# Side-chain swaps in a nanobody against a bacterial Pab87-related domain

A lysine stands out from one strand of the target, the peptidase S12 Pab87-related C-terminal domain-containing protein, and the starting nanobody folds its CDR3 loop around it. All structures and outcomes here come from computational prediction, and none has been measured experimentally.

Target sequence: MGTLLGFDYSKPPASPAPASKNSAYLGRYTNDFFGEISVVEKEGGLAIIQGPKKMTFAMKHYDRDTFTYETEGENAVGRSGITFTIGPDGKATQVLVENLNVRGEGAFKRVPDQK

Starting nanobody: QVQLQESGGGLVQAGGSLRLSCAASGRTSSIYRMGWFRQAPGTEREFVAAIGWDGGSTYYADSVKGRFTISIDKAKNTVYLQMNSLKPEDTAVYYCAADTDDYAYPEYDYWGQGTQVTVSS

Structure prediction before any mutation:
């Protein structure tokens, strides 16, 4: 699974950097190919919500702004990576979901919060 | 690589208080967050509370919000669960758990042996 995506998450990172605060990652993210996903808090960590059935997947911290999750359903590939790009205000602007990125379509842009 | 030891459980009357402690040792630099879980006989283990290892963010199950407080003393590598206004429904074995970067799965990699909390009517 990880070798098809170019990364093997079964091994721990050599010198992991800490994650940002969870609040940096929370929010809704969209792209034209898969629609909307959400990152929410669950049990003191993060979870990603995908698809029209709102399937919820716990996220495991891996290294800096990269997390992993166990994939299920039509796009399942075992354990996949989730990498955030952090903007200048310290909040994520984008999330790359590796198992959805086989054709380069797995980057989701953050939707600004409603006031 | 992380060892967890709970303490502070016991028997308490409804409405009373207890403070649980969880001492972490070993490779504590790998810890992302700490959590408390509980399990009564015949039920699934349920989440109670969690705290980021940096001490910043805290999270609570709805059933304990306003009654339980999680905190951390990083100098002692110890996490606490202050349980107030205890109810018979809080009776369970309470487990401390660590979410570390030692493994990609599961989300909580290391668990203590548990400490019994019994709340009498």
């Amino acid at each position: 699974m990880g070798t098809l995506l170019g990364f093997d998450y079964s091994k721990p990172p050599a010198s992991p950097a800490p994650a940002s605060k969870n609040s940096a990652y929370l929010g809704r993210y969209t792209n034209d190919f898969f629609g909307e996903i959400s990152v929410v808090e669950k049990e003191g960590g993060l979870a990603i919500i995908q698809g029209p059935k709102k399937m919820t997947f716990a996220m495991k911290h891996y290294d800096r702004d990269t997390f992993t999750y166990e994939t299920e359903g039509e796009n399942a590939v075992g354990r996949s990576g989730i990498t955030f790009t952090i903007g200048p205000d310290g909040k994520a602007t984008q999330v790359l979901v590796e198992n959805l990125n086989v054709r380069g379509e797995g980057a989701f842009k953050r939707v600004p919060d409603q006031k | 690589q992380v060892q967890l030891q709970e303490s502070g459980g016991g028997l308490v009357q409804a409405g009373g208080s207890l403070r649980l402690s969880c001492a972490a040792s070993g490779r504590t630099s790998s810890i992302y967050r700490m959590g408390w879980f509980r399990q009564a006989p015949g039920t699934e283990r349920e989440f109670v509370a969690a705290i980021g290892w940096d001490g910043g963010s805290t999270y609570y199950a709805d059933s304990v919000k306003g009654r339980f407080t999680i905190s951390i003393d990083k100098a002692k590598n110890t996490v606490y669960l202050q349980m107030n206004s205890l109810k018979p429904e809080d009776t369970a074995v309470y487990y401390c758990a660590a979410d570390t970067d030692d493994y990609a799965y599961p989300e909580y990699d290391y668990w203590g042996q548990g400490t019994q909390v019994t709340v009498s009517s």

Numbering is sequential along each chain, not by an antibody scheme. The lysine is target Lys60, which forms salt bridges with binder Asp99 and Asp109 and hydrogen bonds with the CDR3 backbone. Nearby, binder Arg33, Phe47, Tyr59 and Tyr108 meet the target's Glu43–Gly44 loop. Every swap is made in the binder, and each variant is compared with the reference, the best design up to that point.

## Asp99 to Val, Thr100 to Arg and Glu107 to Leu

These CDR3 swaps greatly reduce predicted binding. In the reference, Asp99 pairs with target Lys60, while Thr100 and Glu107 bond to it through their backbones. The variant has no reliable pose. Removing acids and adding a positive charge beside a lysine is a plausible cause, though no single swap can be blamed.

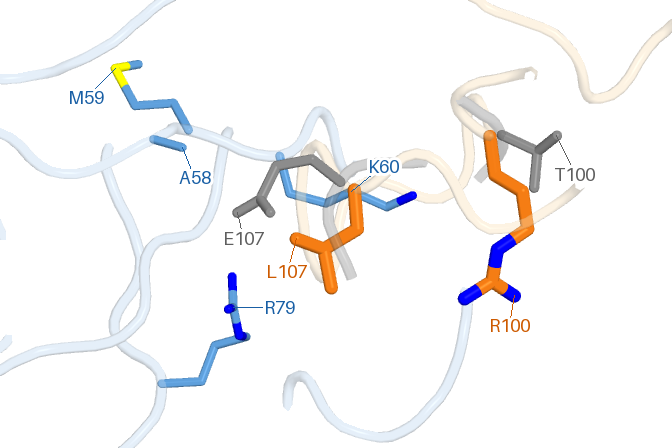
Glu107 to Leu and Thr100 to Arg, overlaid on the earlier pose near target Lys60 and Arg79, with old side chains gray, new ones orange and target residues blue. The close-ups each come from a single predicted structure, whose polar contacts are dashed; only those that persist from model to model count as bonds in the text.

## Ala104 to Thr

Predicted binding is essentially unchanged by this CDR3 swap. Alanine only grazes target Lys60 and Arg79, and threonine only grazes Ser10, so the larger, polar side chain appears to find no real partner. The reference stays.

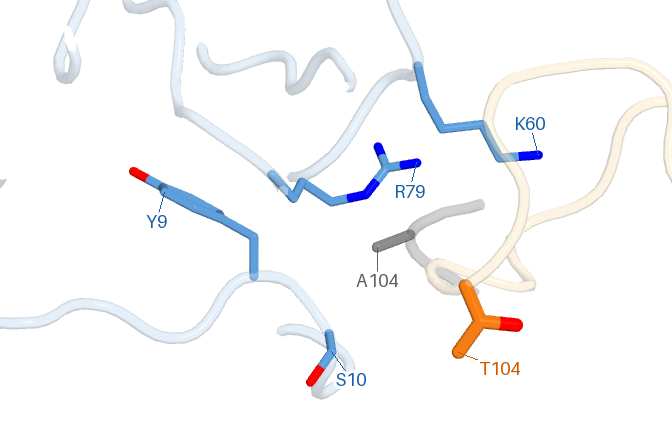
Ala104 to Thr, with target Ser10, Lys60 and Arg79.

## Tyr105 to Ser

This CDR3 variant comes out level in the prediction and is not kept. The tyrosine lightly brushes target Lys60 and Arg79. Serine still brushes Lys60, and binder Ala104 settles against target Ser10. The ring seems to contribute little in this pose.

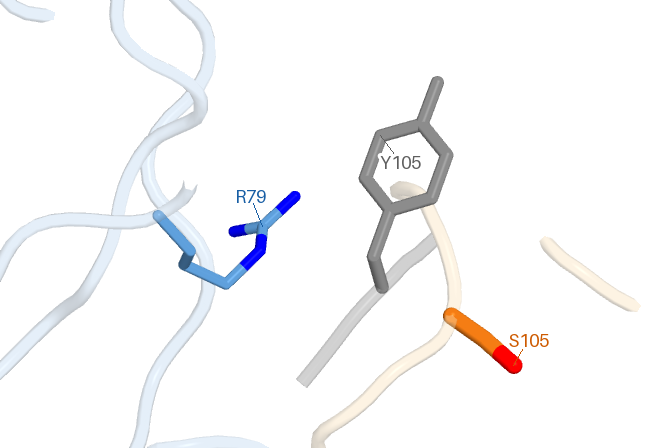
Tyr105 to Ser, with target Arg79.

## Arg33 to Leu

With this CDR1 swap, the nanobody is expected to be a weaker binder. Arginine hydrogen-bonds to the backbone of target Glu43 and rests on Gly44. Leucine's side chain cannot donate that bond, which may be why no dependable pose emerges.

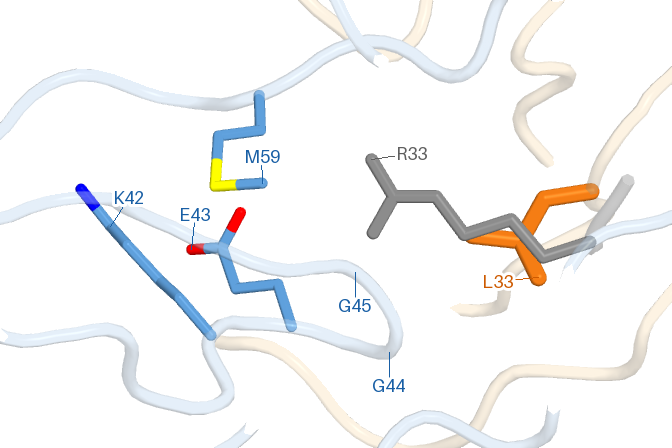
Arg33 to Leu, with target Glu43 and Gly44.

## Asp102 to Asn

Predicted binding is sharply reduced by this CDR3 swap. Asp102 has no steady contact with the target, so the contacts do not explain why the pose becomes uncertain. Its charge may help to shape the loop.

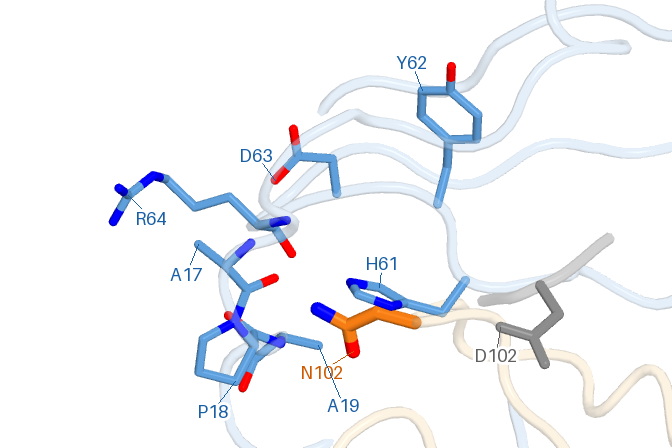
Asp102 to Asn, overlaid on the earlier pose near target His61, Tyr62 and Arg64.

## Arg33 to Gly

Glycine at this CDR1 position is computed to be highly unfavorable. The side chain that reached target Glu43 and Gly44 disappears, along with any reliable pose. Taken with the milder loss for leucine, this suggests that both arginine's bulk and its polar tip matter.

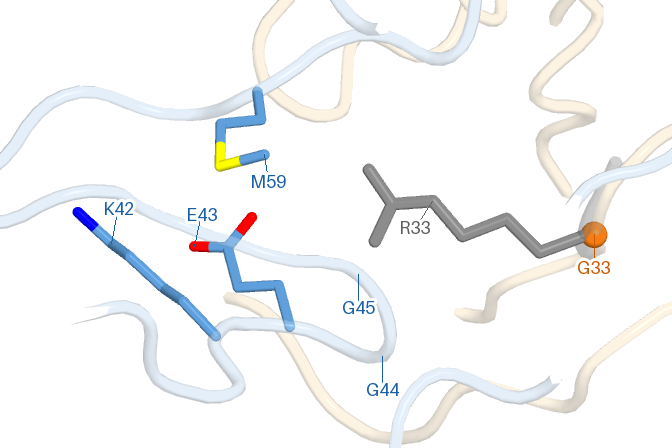
Arg33 to Gly, overlaid on the earlier pose near target Glu43 and Gly44.

## Tyr108 to Ser

This CDR3 variant comes out far behind in the prediction. Tyrosine hydrogen-bonds to the backbone of target Glu43, whereas the variant cannot be placed with confidence. Serine also has a hydroxyl, but probably lacks the reach.

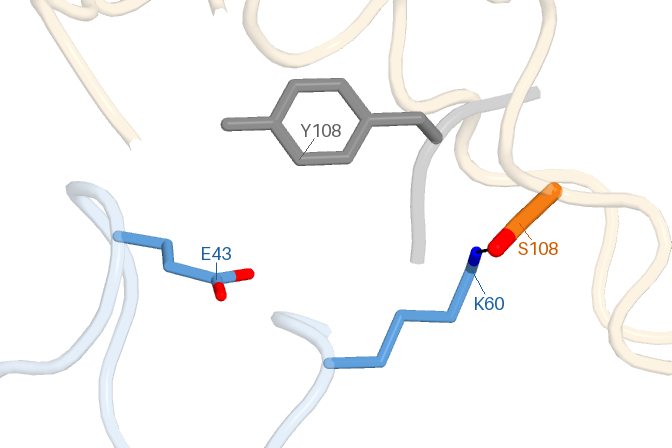
Tyr108 to Ser, with target Glu43 and Lys60.

## Asp109 to Ser

Serine at this CDR3 position reduces predicted binding severely. A neutral side chain cannot replace the salt bridge to target Lys60, and no convincing pose remains. Asp99 apparently cannot secure the lysine without it.

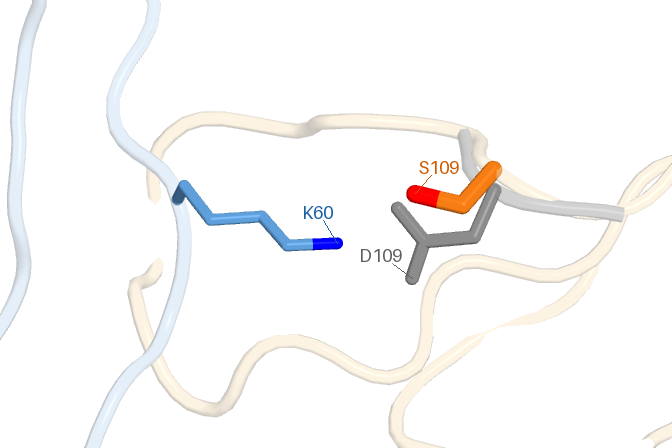
Asp109 to Ser, overlaid on the earlier pose near target Lys60.

## Thr100 to Tyr

A much weaker binder is expected from this CDR3 swap. Thr100 bonds to target Lys60 through its backbone, which tyrosine could do in principle, yet the pose becomes unreliable. The large ring may disturb the loop that presents that backbone.

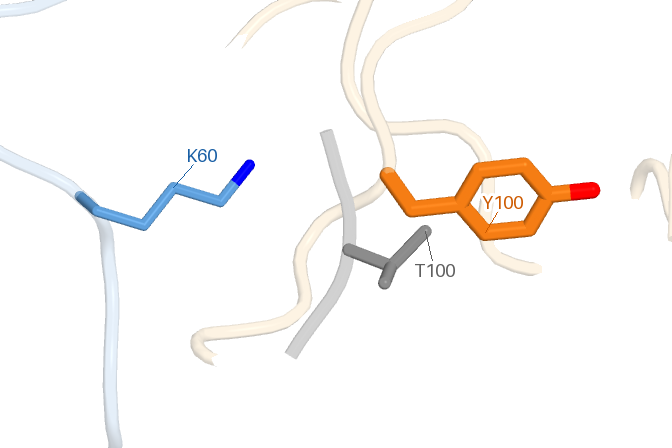
Thr100 to Tyr, with target Lys60.

## Tyr32 to Ile, Ala104 to Leu and Glu107 to Gly

Together these swaps are computed to be strongly unfavorable. In the reference, CDR1 Tyr32 lies against target His61, while in CDR3 Ala104 grazes the target and the Glu107 backbone bonds to Lys60. No firm pose survives. Glycine could loosen the loop or leucine crowd it, but the effects cannot be separated.

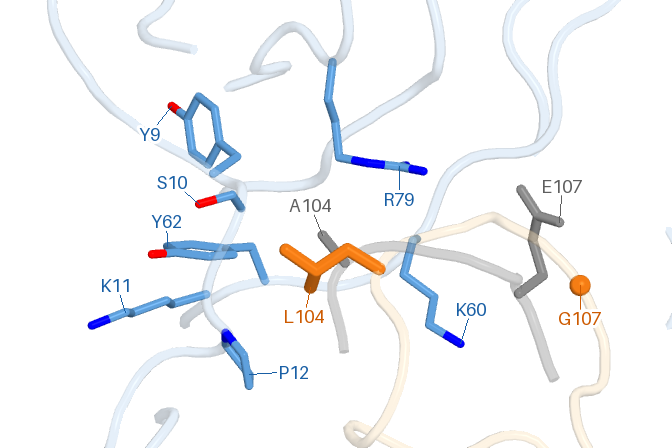
Ala104 to Leu and Glu107 to Gly, with target Ser10, Lys60 and Arg79.

## Tyr32 to Gln

This CDR1 swap greatly improves predicted binding, and the variant becomes the reference. The tyrosine's packing against target His61 is lost, and glutamine makes no steady contact. However, binder Ala104 now packs against target Ser10 and Lys11. The benefit seems indirect, perhaps because the slimmer, flexible side chain lets CDR3 seat better.

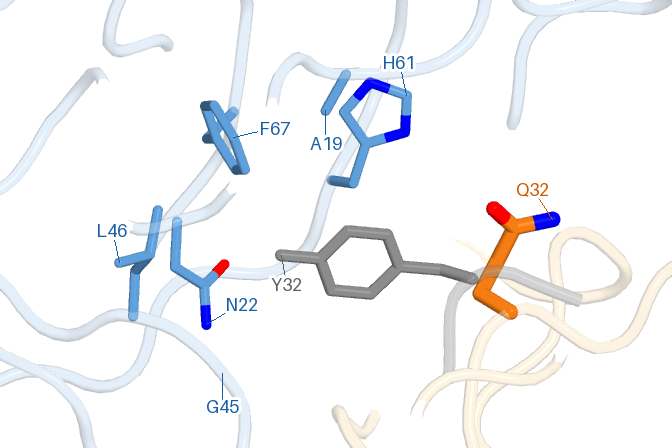
Tyr32 to Gln, with target Asn22, Leu46 and His61.

## Ala104 to Thr in the Gln32 background

Here the swap comes out far behind in the prediction. Threonine keeps alanine's contact with target Ser10 but not with Lys11. Binder Tyr103 gains packing on target Ser10, Pro12 and Tyr62, while binder Asp101, Tyr105 and Glu107 leave target Pro16, Arg79 and Ala58, respectively. With position 104 now against the target, a branched side chain appears to rearrange the loop.

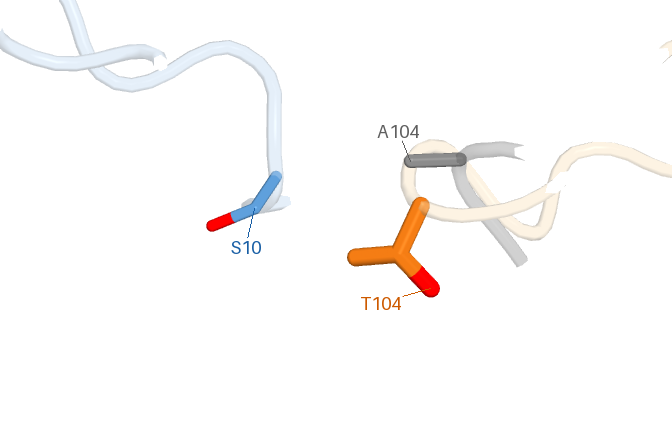
Ala104 to Thr beside target Ser10, with the old binder overlaid on the new pose.

## Asp102 to Glu, Tyr103 to His and Tyr105 to Phe

Predicted binding falls steeply with these CDR3 swaps. In the reference, Asp102 and Tyr103 skim target Pro12, Tyr103 also skims Lys60, and Tyr105 packs against Arg79. The swaps are fairly conservative, yet no trustworthy pose results, and the contacts do not reveal which is responsible.

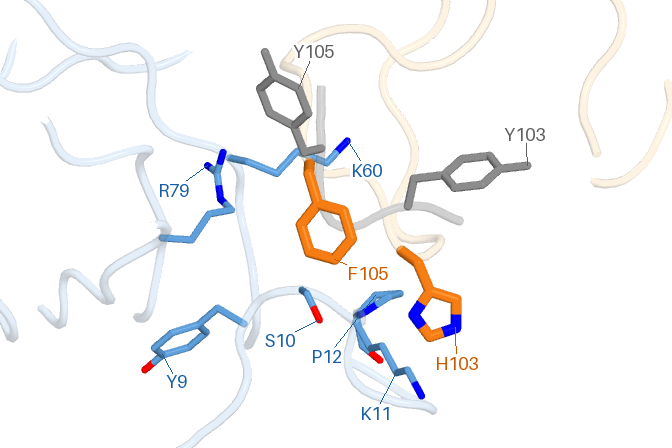
Tyr105 to Phe and Tyr103 to His, overlaid on the earlier pose near target Pro12, Lys60 and Arg79.

## Glu107 to Met

This CDR3 swap is computed to be very unfavorable. Glutamate packs on target Ala58 and bonds to Lys60 through its backbone, whereas methionine only brushes Lys42, Glu43, Gly45, Met59 and Lys60. Binder Asp102 gains a backbone bond to Lys60, and binder Tyr103 meets target Pro12 and Tyr62, but packing on target Lys11, Pro16 and Arg79 is lost. In this loop, methionine seems unable to settle.

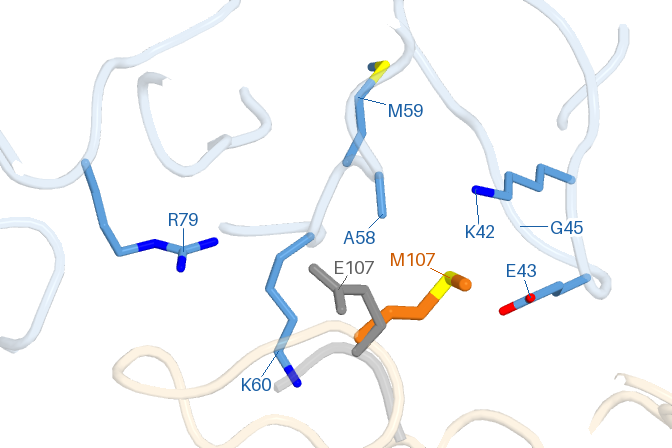
Glu107 to Met, with target Lys42, Gly45, Ala58 and Lys60.

## Tyr59 to Leu, Asp101 to Gly and Asp109 to Arg

The combination is expected to be a far weaker binder. CDR2 Tyr59 had bonded to target Asn22 and covered Glu41 and Gly44. In CDR3, Asp101 had packed on target Pro16 and Asp109 had paired with Lys60. The variant has no reliable pose. Arginine should repel the lysine, and since losing Asp109 alone was already costly, the other swaps cannot be judged.

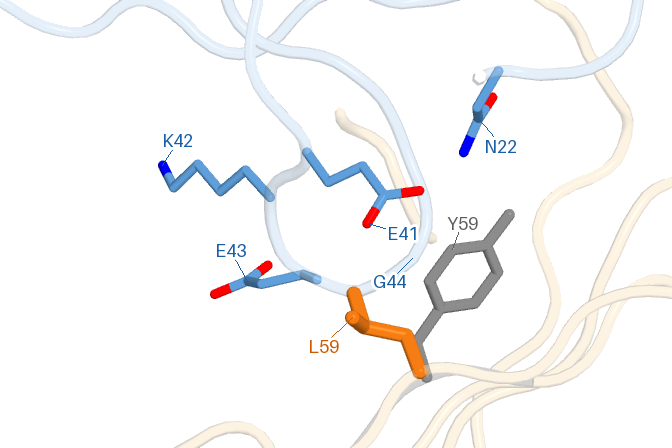
Tyr59 to Leu, overlaid on the earlier pose near target Asn22, Glu41 and Gly44.

## Asp99 to Val

On its own, this CDR3 swap greatly reduces predicted binding. Valine cannot form the salt bridge to target Lys60, and the pose becomes uncertain. As with Asp109, the lysine appears to need an acidic partner here.

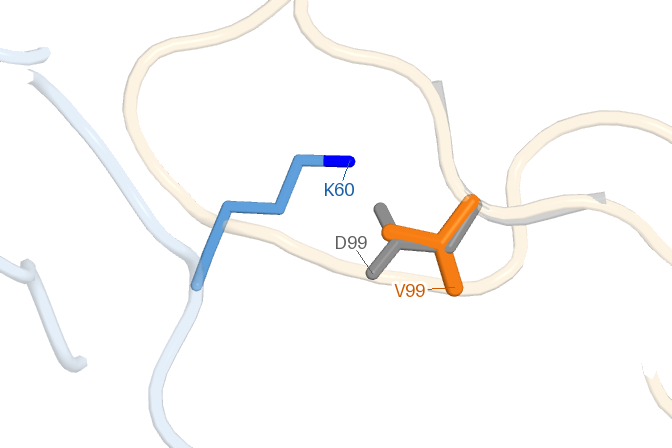
Asp99 to Val, overlaid on the earlier pose near target Lys60.

## Tyr103 to Met, Pro106 to Ala and Glu107 to Met

Predicted binding is improved, and these CDR3 swaps all enter the reference. The pose shifts, and Met107 packs against target Lys42 and Gly45 as well as Ala58, though without glutamate's backbone bond to Lys60. Ala106 keeps proline's backbone bond to that lysine, which Met103, like the tyrosine before it, only grazes. Binder Gln32 gains a hydrogen bond to the target His61 backbone. Binder Arg33 loses one to the target Gly44 backbone, and packing on target Ser10 and Pro16 lapses.

Met107 alone was unfavorable, so its value evidently depends on its neighbors. Removing the rigid proline may let it settle, but no variant isolates that effect.

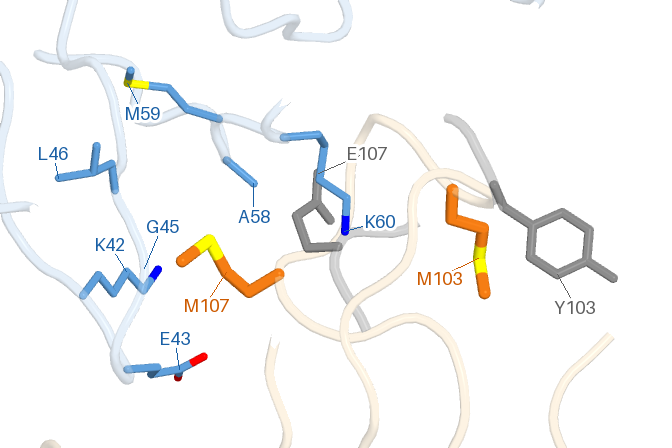
Glu107 to Met and Tyr103 to Met, with target Lys42, Gly45, Ala58 and Lys60.

## Ala104 to Thr in the Met103, Ala106 and Met107 background

This variant comes out ahead in the prediction and becomes the reference. Alanine had only grazed target Lys60 and Arg79, whereas the Thr104 backbone hydrogen-bonds to Arg79, and binder Met103 now packs on target Pro12 and Tyr62. These gains appear to outweigh the lost bonds from binder Gln32 to target His61 and binder Ala106 to target Lys60. The same swap has been neutral, unfavorable and favorable in the predictions, so its effect probably depends on how the surrounding loop sits.

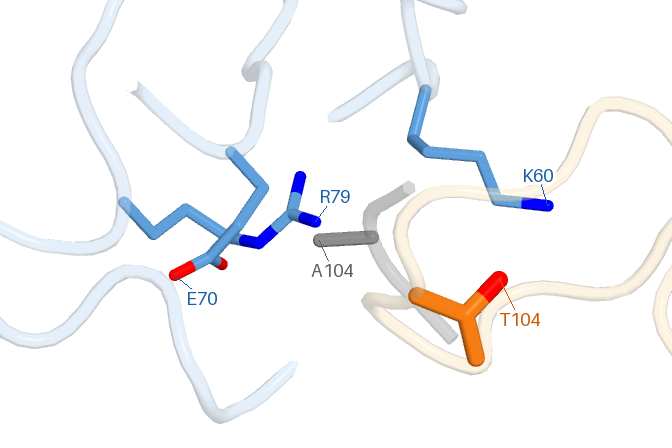
Ala104 to Thr, with target Lys60, Glu70 and Arg79.

## Ala50 to Ser

This CDR2 swap reduces predicted binding by a wide margin, and the reference stays. Alanine lightly touches target Glu43 and Gly44, while serine adds a hydrogen bond to the Glu43 backbone. That contact does not explain the loss, although shedding water from a hydroxyl can cost more than a new bond repays.

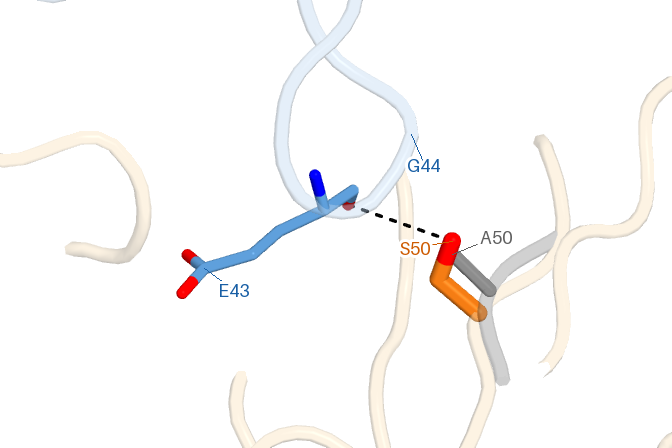
Ala50 to Ser, with target Glu43 and Gly44.

## The resulting design

The best design carries Tyr32 to Gln, Tyr103 to Met, Ala104 to Thr, Pro106 to Ala and Glu107 to Met. Its interface is modelled with confidence, and it is expected to be a much stronger binder than the starting nanobody.

Final sequence: QVQLQESGGGLVQAGGSLRLSCAASGRTSSIQRMGWFRQAPGTEREFVAAIGWDGGSTYYADSVKGRFTISIDKAKNTVYLQMNSLKPEDTAVYYCAADTDDMTYAMYDYWGQGTQVTVSS

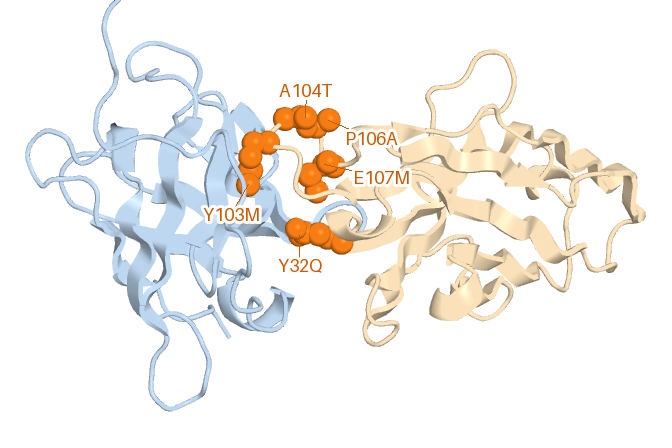
The whole final complex, with the target pale blue, the binder pale orange and side chains that differ from the start as orange spheres.

## What the target wants from a binder

Above all, the predictions favor acidic partners for target Lys60 at binder positions 99 and 109, supported by the backbone of a compact Thr100. At the target's Glu43–Gly44 loop, they favor the long, polar Arg33 and Tyr108, with a small, nonpolar Ala50. Framework Phe37 and Phe47 also pack on target Glu43, and binder Tyr59 bonds to target Asn22 while covering Glu41 and Gly44, though none of these is tested alone.

Around this core, the predictions favor glutamine over tyrosine at position 32, and flexible, nonpolar methionines at 103 and 107 when accompanied by Ala106. Binder Met103 lies against target Ser10, Pro12, Tyr62 and Arg79, and binder Met107 against target Lys42, Gly45 and Ala58. Only in that setting is Thr104, whose backbone bonds to target Arg79, favored.

The predictions argue against neutralizing binder Asp99, Asp102 or Asp109, shortening Arg33 or Tyr108, placing a bulky ring at 100, or adding a hydroxyl at 50. They also caution against assuming that a CDR3 swap will behave the same way once its neighbors change.